The target is an ester cyclase from Catellatospora bangladeshensis.

Target sequence: MTNDEVARNLQTMDELDFRAWNGADWHGSFARCHTDDVVVELHGQPRTHGIDEHIDAMKAIVDSAGGTPPQVASHPIAFGSGEWTCVVGEFEDGRRMVTIAKWRDGAIAEEHIWL

Starting minibinder: SSKEDKKFLKELVEFLIDAMKNAPENFSDENLELIVEIFRAMIESEIKDDDDEDAEEVLEAFEELEELAEEIKEERRR

Structure prediction before any mutation:
């Protein structure tokens, strides 16, 4: 994985949080940021397999939050090395999120989220 | 946790070690502390009661990460 590829992956992390998640663009940019066969572990929830299962799990979280995605305000920590990125995000209400992703061909193939 | 989960955790800790070794200037003291705290909680949750060899390997790698983070902070205070 080149430094240019890591930088592009970090830009895709920005698109995922600030556009796709914040805008609830599930079948557009949200889906495009992940591989079709993505495996996602949201800490405290069952692991999902494939982008459709992941989207359904994320919609359930948005529904439990009142129908609007909790808004990600910033990424105070973001770095990558090799096939991996780590982002610490901050929601508008001050809570933090950690997303660790393993990349394949410019899309997330494995995703681990800690809230 | 499964053997695959522990292998993933070790790979993840190795990624963190490499990132900190290669570019320590990208991490403030506060960020080093936050990263260690978050991953300690994650690792403890995943392997809390496990005592197998794979769990030991994850814990050994995490100790290296903790030591590296402390060394980086100590070098800044000199």
């Amino acid at each position: 994985m080149t430094n240019d590829e890591v930088a592009r992956n970090l830009q895709t992390m920005d698109e995922l949080d600030f556009r796709a998640w914040n805008g609830a663009d599930w079948h557009g940019s949200f889906a495009r940021c992940h591989t079709d066969d993505v495996v996602v572990e949201l800490h405290g929830q069952p692991r999902t397999h494939g982008i459709d299962e992941h989207i359904d799990a994320m919609k359930a979280i948005v529904d439990s939050a009142g129908g609007t995605p909790p808004q990600v305000a910033s990424h105070p920590i973001a770095f990558g090395s090799g096939e991996w990125t780590c982002v610490v995000g901050e929601f508008e209400d001050g809570r933090r999120m950690v997303t660790i992703a393993k990349w394949r061909d410019g899309a997330i193939a494995e995703e681990h989220i800690w809230l | 946790s499964s053997k695959e989960d522990k292998k993933f955790l070790k790979e993840l800790v190795e990624f963190l070690i490499d990132a900190m070794k290669n570019a320590p200037e990208n991490f403030s003291d506060e960020n080093l502390e936050l990263i260690v705290e978050i991953f300690r909680a994650m690792i403890e949750s995943e392997i809390k009661d496990d005592d197998d060899e794979d769990a030991e390997e994850v814990l050994e790698a995490f100790e290296e990460l903790e030591e590296l983070a402390e060394e980086i902070k100590e070098e800044r205070r000199r």

All structures and binding outcomes here are computer predictions, and none has been measured.

## Mutant 1: L12→W and L34→Q

In the starting design, our first reference, helix 1 residue L12 rests on target I100, and helix 2 residue L34 lies against target I77 and R96. The mutant's affinity is estimated to be lower than the reference's. W12 spreads over target F79, W84, C86 and I100, while Q34 keeps I77 but leaves R96. Crowding by the indole or the lost R96 contact could be responsible.

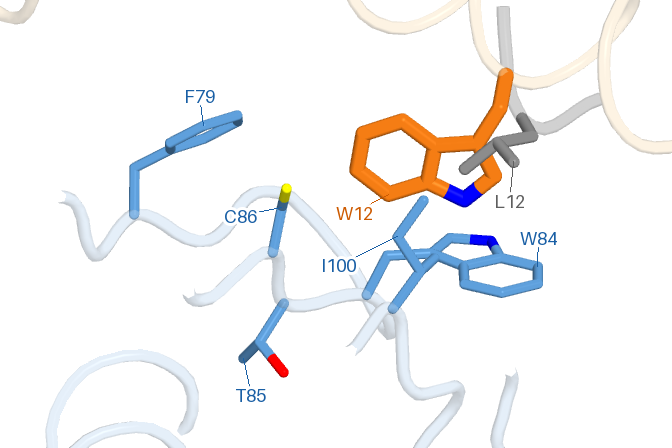
L12→W beside target F79, W84, C86 and I100, with the old side chain gray, the new one orange and target residues blue. Throughout, dashed lines are the polar contacts of just the one model drawn; the text counts only contacts that most of the models share.

## Mutant 2: F8→Q and A41→I

Binder F8, in helix 1, sits against target W84 and H112, while binder A41, in helix 2, has no stable contact. The predicted effect on binding is strongly unfavorable. The binder adopts another pose, with Q8 only grazing target I77, A78 and F79 and I41 still making no lasting contact. Losing the ring may loosen helix 1, but the contacts don't settle the cause.

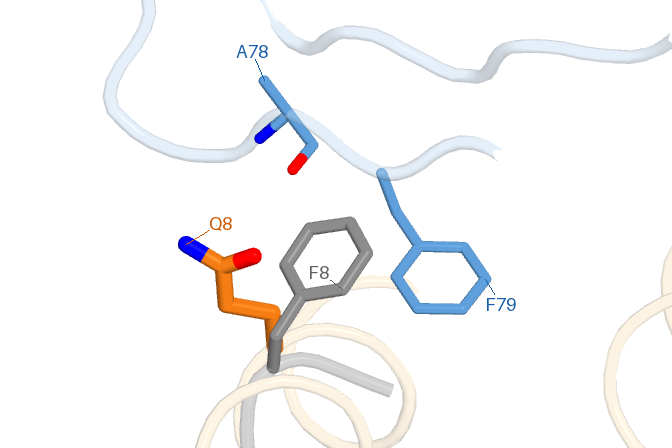
F8→Q near target A78 and F79, with the old binder superimposed on the new pose.

## Mutant 3: E11→L and A41→E

Binder E11, in helix 1, lies against target W84 and hydrogen-bonds to it, whereas binder A41 has no regular partner. The computed verdict is a large loss of binding. No reliable pose emerges. Leucine cannot form that hydrogen bond, which is a plausible cause, though the new charge at binder position 41 may also matter.

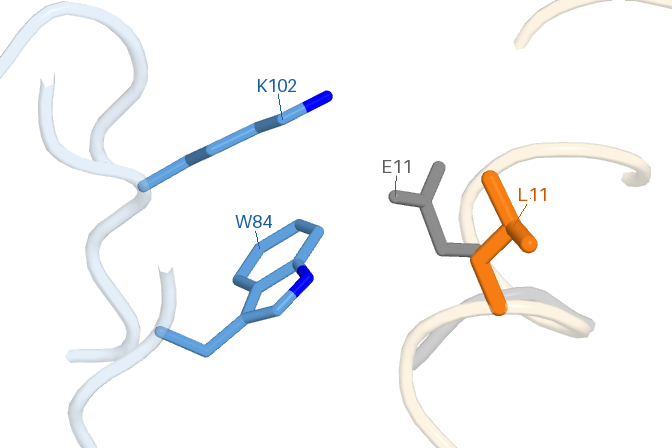
E11→L near target W84 and K102, with the mutant placed in the earlier pose.

## Mutant 4: E11→F and L34→F

Phenylalanines replace binder E11, the partner of target W84, and binder L34, which touches target I77 and R96. Estimated affinity falls far below the reference's, and the model cannot place the binder with confidence. The hydrogen-bonding group is gone again, and a rigid ring may also fit poorly at position 34.

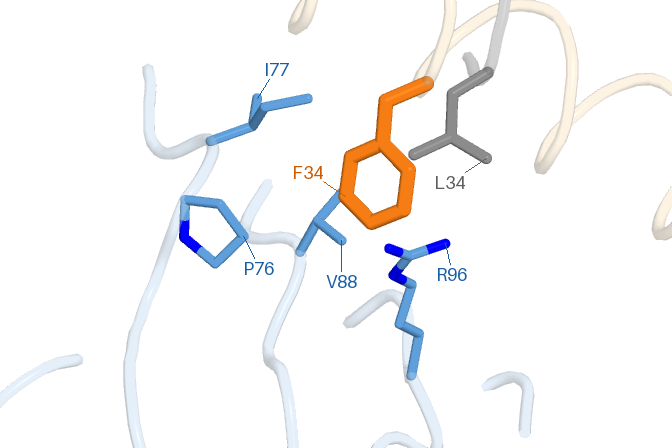
L34→F among target P76, I77, V88 and R96.

## Mutant 5: F39→W and S45→R

Both sites are in the binder's helix 2, where F39 contacts target I100 and S45 has no steady partner. The modelled effect on binding is very unfavorable, and the docking becomes uncertain. Tryptophan may be too large for the space beside I100, but the long, charged arginine could be just as disruptive.

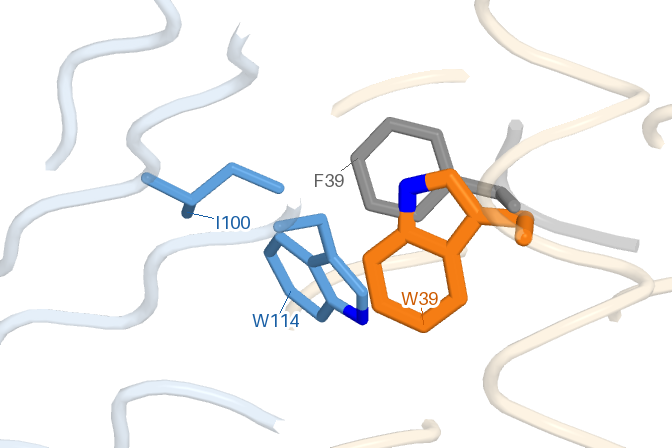
F39→W next to target I100 and W114.

## Mutant 6: I38→Q and M42→A

One turn apart on helix 2, binder I38 just brushes target V98 and binder M42 leans on target W114. The prediction is a heavy loss of binding, with no dependable pose. One side chain turns polar and the other shrinks to a methyl group, so together they probably leave too little hydrophobic surface facing these strand residues.

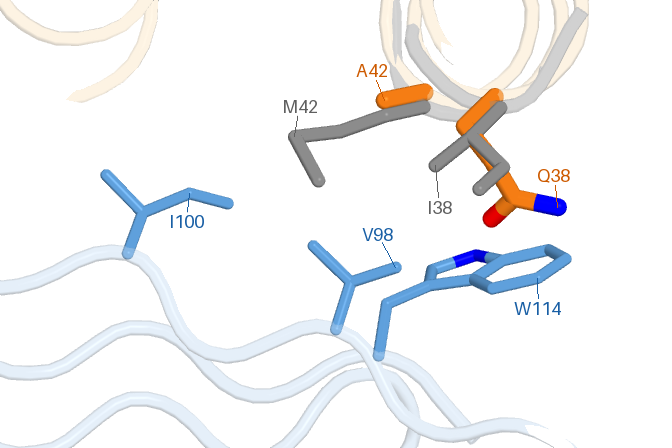
I38→Q and M42→A near target V98, I100 and W114, with the mutant placed in the earlier pose.

## Mutant 7: E11→I and F39→Y

These substitutions alter binder E11, hydrogen-bonded to target W84, and binder F39, which meets target I100. Affinity is estimated to be much lower than the reference's, and no convincing complex forms. Tyrosine may push a hydroxyl into greasy surroundings. Every hydrophobic replacement of E11 has now fared badly, which suggests its polar contact matters, although each came with a second substitution.

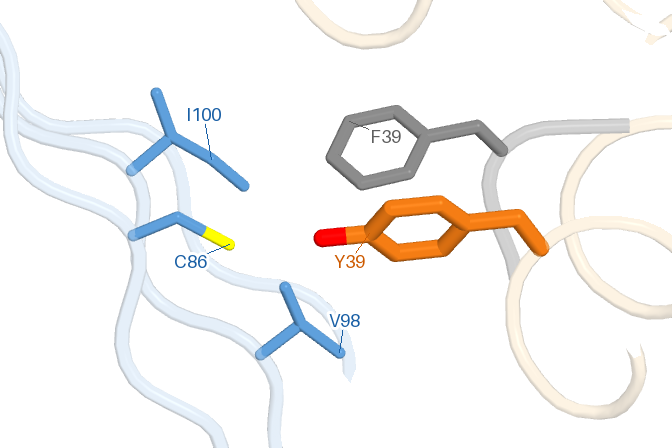
F39→Y beside target C86, V98 and I100.

## Mutant 8: F8→D and L12→F

In the reference, binder F8 covers target W84 and H112, and binder L12 touches target I100. The predicted effect on binding is about neutral, so the reference stays.

F12 now reaches target W84 and H112 as well as I100. D8 forms a salt bridge with target R47, as does binder E4, but also sits near the like-charged target E41. The ring at 12 seems to take over the job of the ring at 8, so covering this patch may matter more than which position does it.

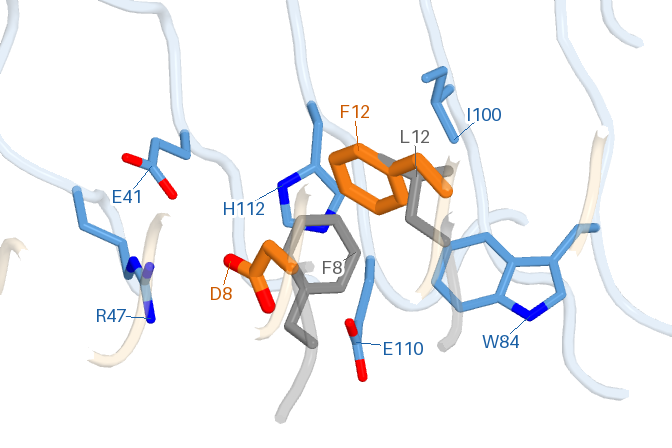
F8→D and L12→F with target E41, R47, W84, I100 and H112.

## Mutant 9: A19→Y and M42→N

Binder A19, in helix 1, sits against target F79, and binder M42 against target W114. The computed result is a large drop in binding, without a trustworthy pose. A spot where alanine already touches the target may have no room for tyrosine, and short, polar asparagine is a poor stand-in for methionine against an indole. Either could account for it.

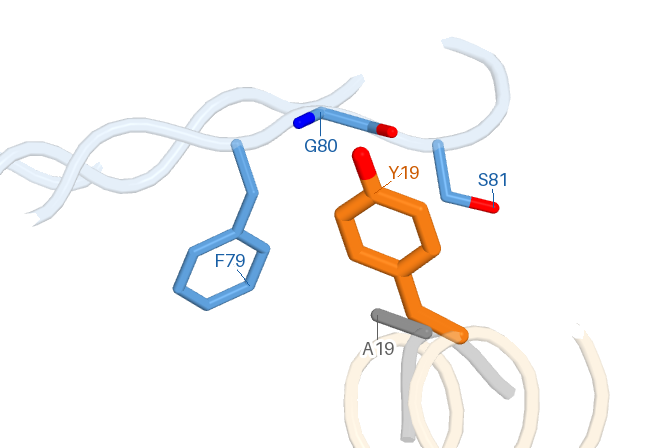
A19→Y by target F79, G80 and S81, with the mutant placed in the earlier pose.

## Mutant 10: L12→F and L34→F

Two binder leucines become aromatic: L12, against target I100, and L34, against target I77 and R96. Estimated affinity is far below the reference's, and the binder's placement is unresolved. F12 was tolerated in mutant 8, so suspicion falls on F34, also present in mutant 4. However, F12 now has F8 as a neighbor, and the two rings might compete for space.

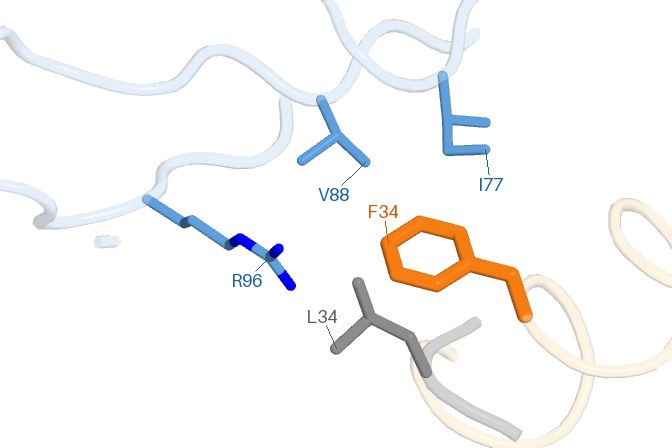
L34→F facing target I77, V88 and R96.

## Mutant 11: F8→M and F15→Q

Binder F8 touches target W84 and H112, while F15, also in helix 1, lies across target F79, G80, S81, W84, T85 and C86. The modelled effect on binding is severely unfavorable, and no pose is credible. Glutamine cannot supply the broad, flat surface of F15, making it the likelier culprit, though the methionine may contribute.

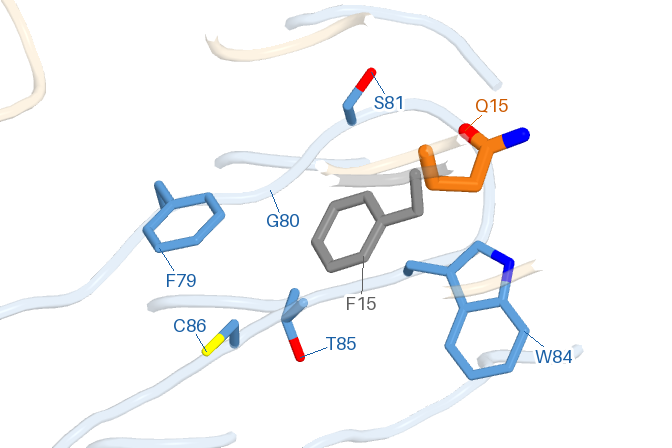
F15→Q over target F79, G80, S81, W84, T85 and C86, with the mutant placed in the earlier pose.

## Mutant 12: D5→Y and L16→W

In the binder's helix 1, D5 makes only glancing contact with target R47, and L16 rests on target F79. The prediction is a major loss of binding, with the docking left undetermined. Tryptophan may overfill the space around F79, which several binder side chains share, while tyrosine removes a negative charge near the arginine.

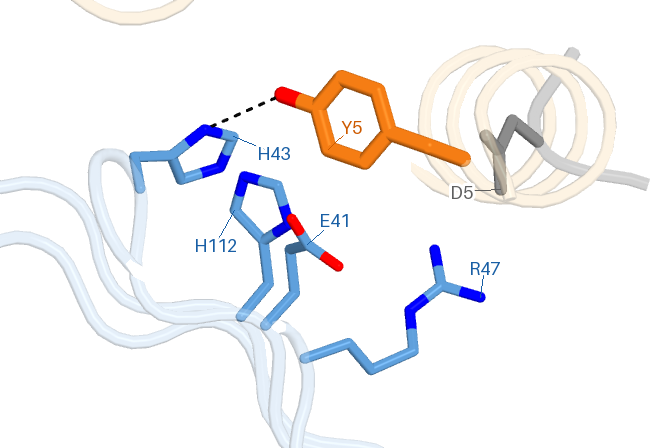
D5→Y near target E41, H43, R47 and H112.

## Mutant 13: L12→E and I35→R

Binder L12 contacts target I100, and binder I35, in helix 2, contacts target F79. Affinity is estimated to be much weaker than the reference's, and the model finds no settled pose. Both substitutions put a charge against a hydrophobic strand residue, where the cost of shedding water would probably go unrepaid.

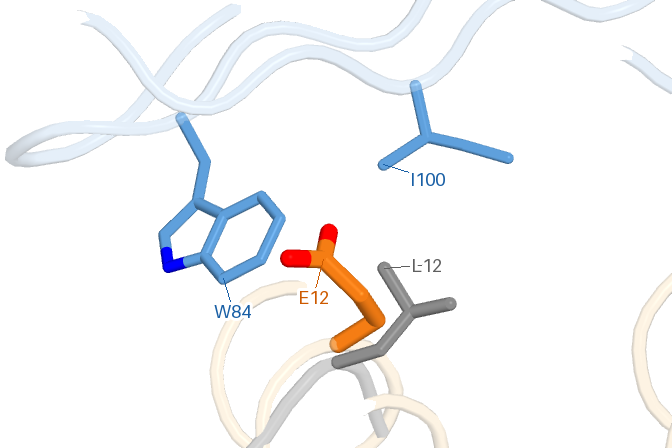
L12→E near target W84 and I100, with the mutant placed in the earlier pose.

## Mutant 14: L12→I and L34→E

The sites are again binder L12, on target I100, and binder L34, on target I77 and R96. The predicted effect on binding is favorable, and this mutant becomes the reference, with both substitutions carried forward.

I12 touches target W84 and H112 in addition to I100. E34 keeps I77 and forms a salt bridge with R96, while binder E4 pairs with target R47. Unlike the glutamine and phenylalanine tried at 34, glutamate complements the arginine's charge, and isoleucine widens coverage without added bulk. Both look helpful, but their shares can't be separated.

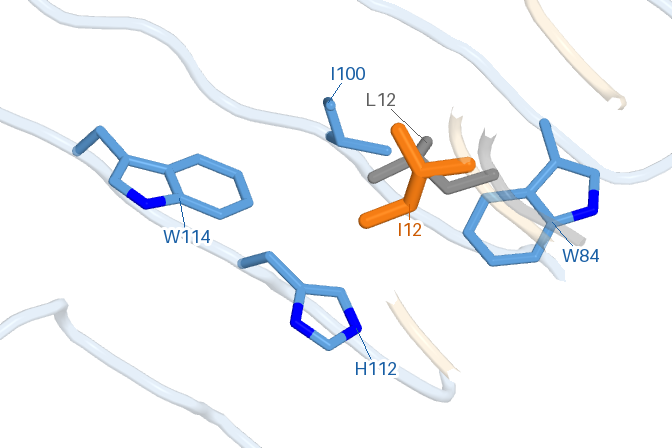
L12→I among target W84, I100, H112 and W114.

## Mutant 15: I35→L and S45→A

In the new reference, binder I35 lies against target I77 and F79, and binder S45 skims target H43. The computed verdict is essentially no change in binding, so neither substitution is kept. L35 has the same partners as isoleucine, and A45 makes no persistent contact. Binder I12 gains target W114 while binder F39 loses target C86. These look like small, roughly even trades.

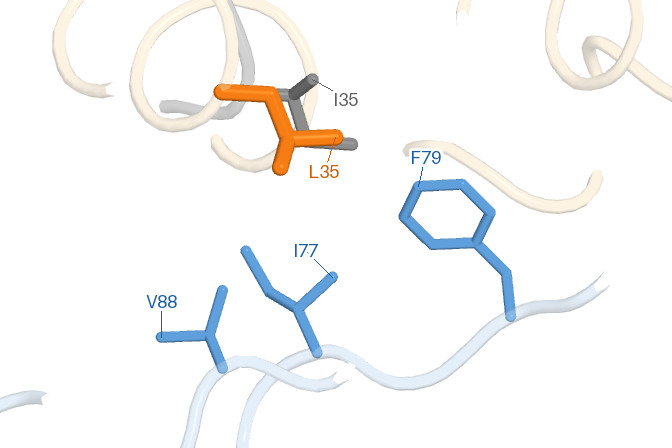
I35→L beside target I77, F79 and V88.

## Mutant 16: D5→E and F39→W

Binder D5 now has a salt bridge to target R47 and sits near the negative target E41, while binder F39 touches target C86 and I100. Estimated affinity is lower than the reference's.

E5 stays near target E41 but loses the bridge to R47, and binder E4 loses its bridge too. W39 keeps I100 and trades C86 for W114. The lost charge pairs could explain the decline, as could the larger ring, which also featured in mutant 5.

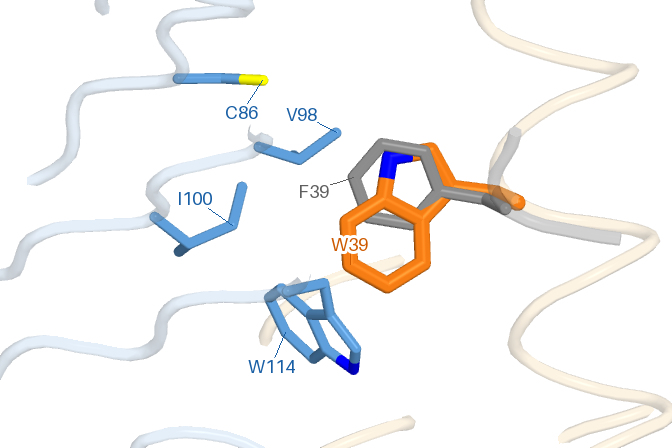
F39→W with target C86, V98, I100 and W114.

## Mutant 17: I35→L and M42→I

Binder I35 meets target I77 and F79, and binder M42 meets target V98 and W114. The modelled effect on binding is favorable, and both substitutions pass into a new reference.

L35 retains its partners, and I42 keeps W114 but not V98. Binder I38 picks up target V88, while binder F39 loses target C86. Since I35→L was part of the neutral mutant 15, M42→I is the likelier contributor. A compact, less flexible hydrophobe may seat helix 2 better, though the contacts alone don't explain the gain.

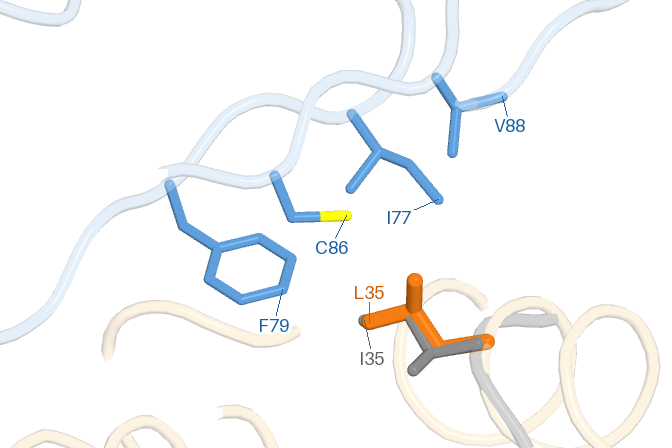
I35→L near target I77, F79, C86 and V88.

## Mutant 18: F15→W and I38→A

Binder F15 spans target F79 to S81 and W84 to C86, and binder I38 touches target V88. The prediction is a gain in binding, so this becomes the reference with both substitutions.

W15 keeps that footprint apart from G80 and adds a hydrogen bond to the backbone of target S81. A38 only grazes target V98. Binder F8 and I42 regain target W84 and V98 respectively, while binder E34 leaves target I77. The indole plausibly helps by combining a broad ring with a hydrogen-bond donor, though the smaller residue at 38 may also let the helices settle.

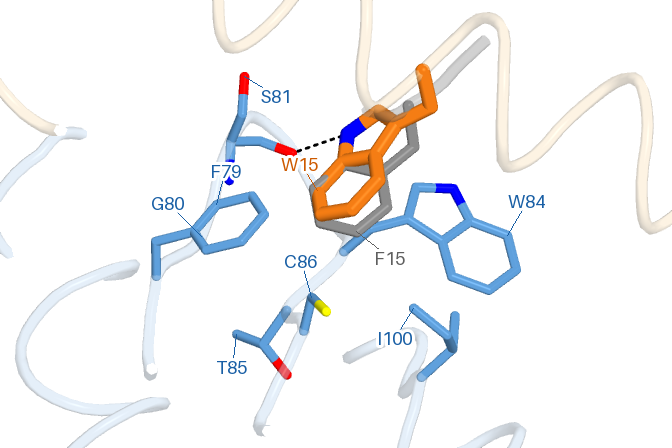
F15→W against target F79, S81, W84, T85 and C86.

## Mutant 19: I42→V and E46→Q

In helix 2, binder I42 contacts target V98 and W114, and binder E46 hydrogen-bonds to W114. Affinity is estimated to be lower than the reference's, so both substitutions are dropped.

V42 keeps the same partners. Q46 still touches W114 but hydrogen-bonds to target H43 instead, and binder E34 regains target I77. Valine may fill the space less well, or the amide may be a poorer partner than the carboxylate for the indole NH.

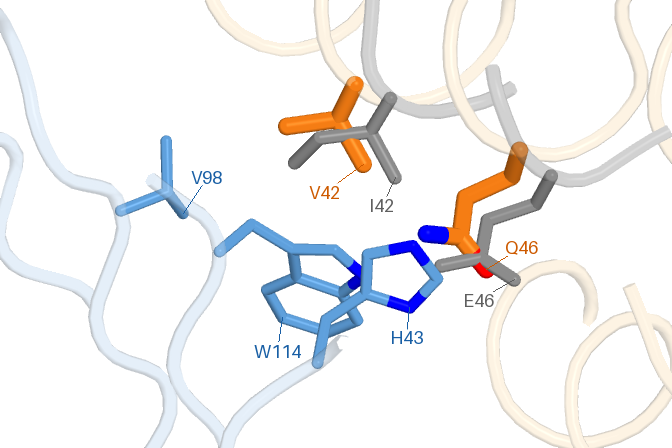
I42→V and E46→Q near target H43, V98 and W114.

## What the predictions favor

The best design is mutant 18, carrying L12→I, F15→W, L34→E, I35→L, I38→A and M42→I. It has a confidently modelled interface and is predicted to bind far better than the starting design.

Final minibinder: SSKEDKKFLKEIVEWLIDAMKNAPENFSDENLEELVEAFRAIIESEIKDDDDEDAEEVLEAFEELEELAEEIKEERRR

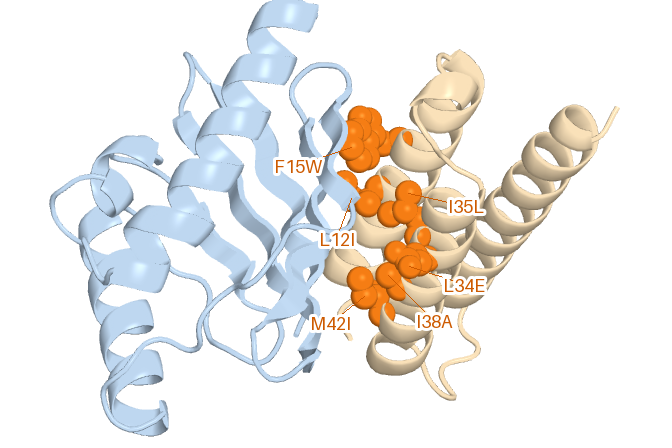
The final complex, with the target pale blue, the binder pale orange and side chains that differ from the start as orange spheres.

The predictions favor two helices laying well-fitted hydrophobic side chains across the target's strands. Helix 1 does best with tryptophan at 15, covering target F79, W84 and C86 and bonding to the S81 backbone, and with F8 and I12 covering target W84, H112 and I100. Binder L16, A19, F27 and L35 gather around target F79. On helix 2, the preferred set includes F39 against target C86 and V98 and I42 against target V98 and W114, while alanine suffices at 38.

Polar residues are favored where they have a specific partner: binder E34 with target R96, and binder E46 with target W114. Binder E11, which bonds to target W84 in the starting design, also seems worth keeping, although that contact is not evident in the final model.

The predictions argue against charged or polar side chains at binder positions 12, 15, 35 and 42, hydrophobic ones at 11, and bulkier aromatics at 16, 19, 34 and 39. Because every substitution was tested as part of a pair, these single-position preferences remain inferences.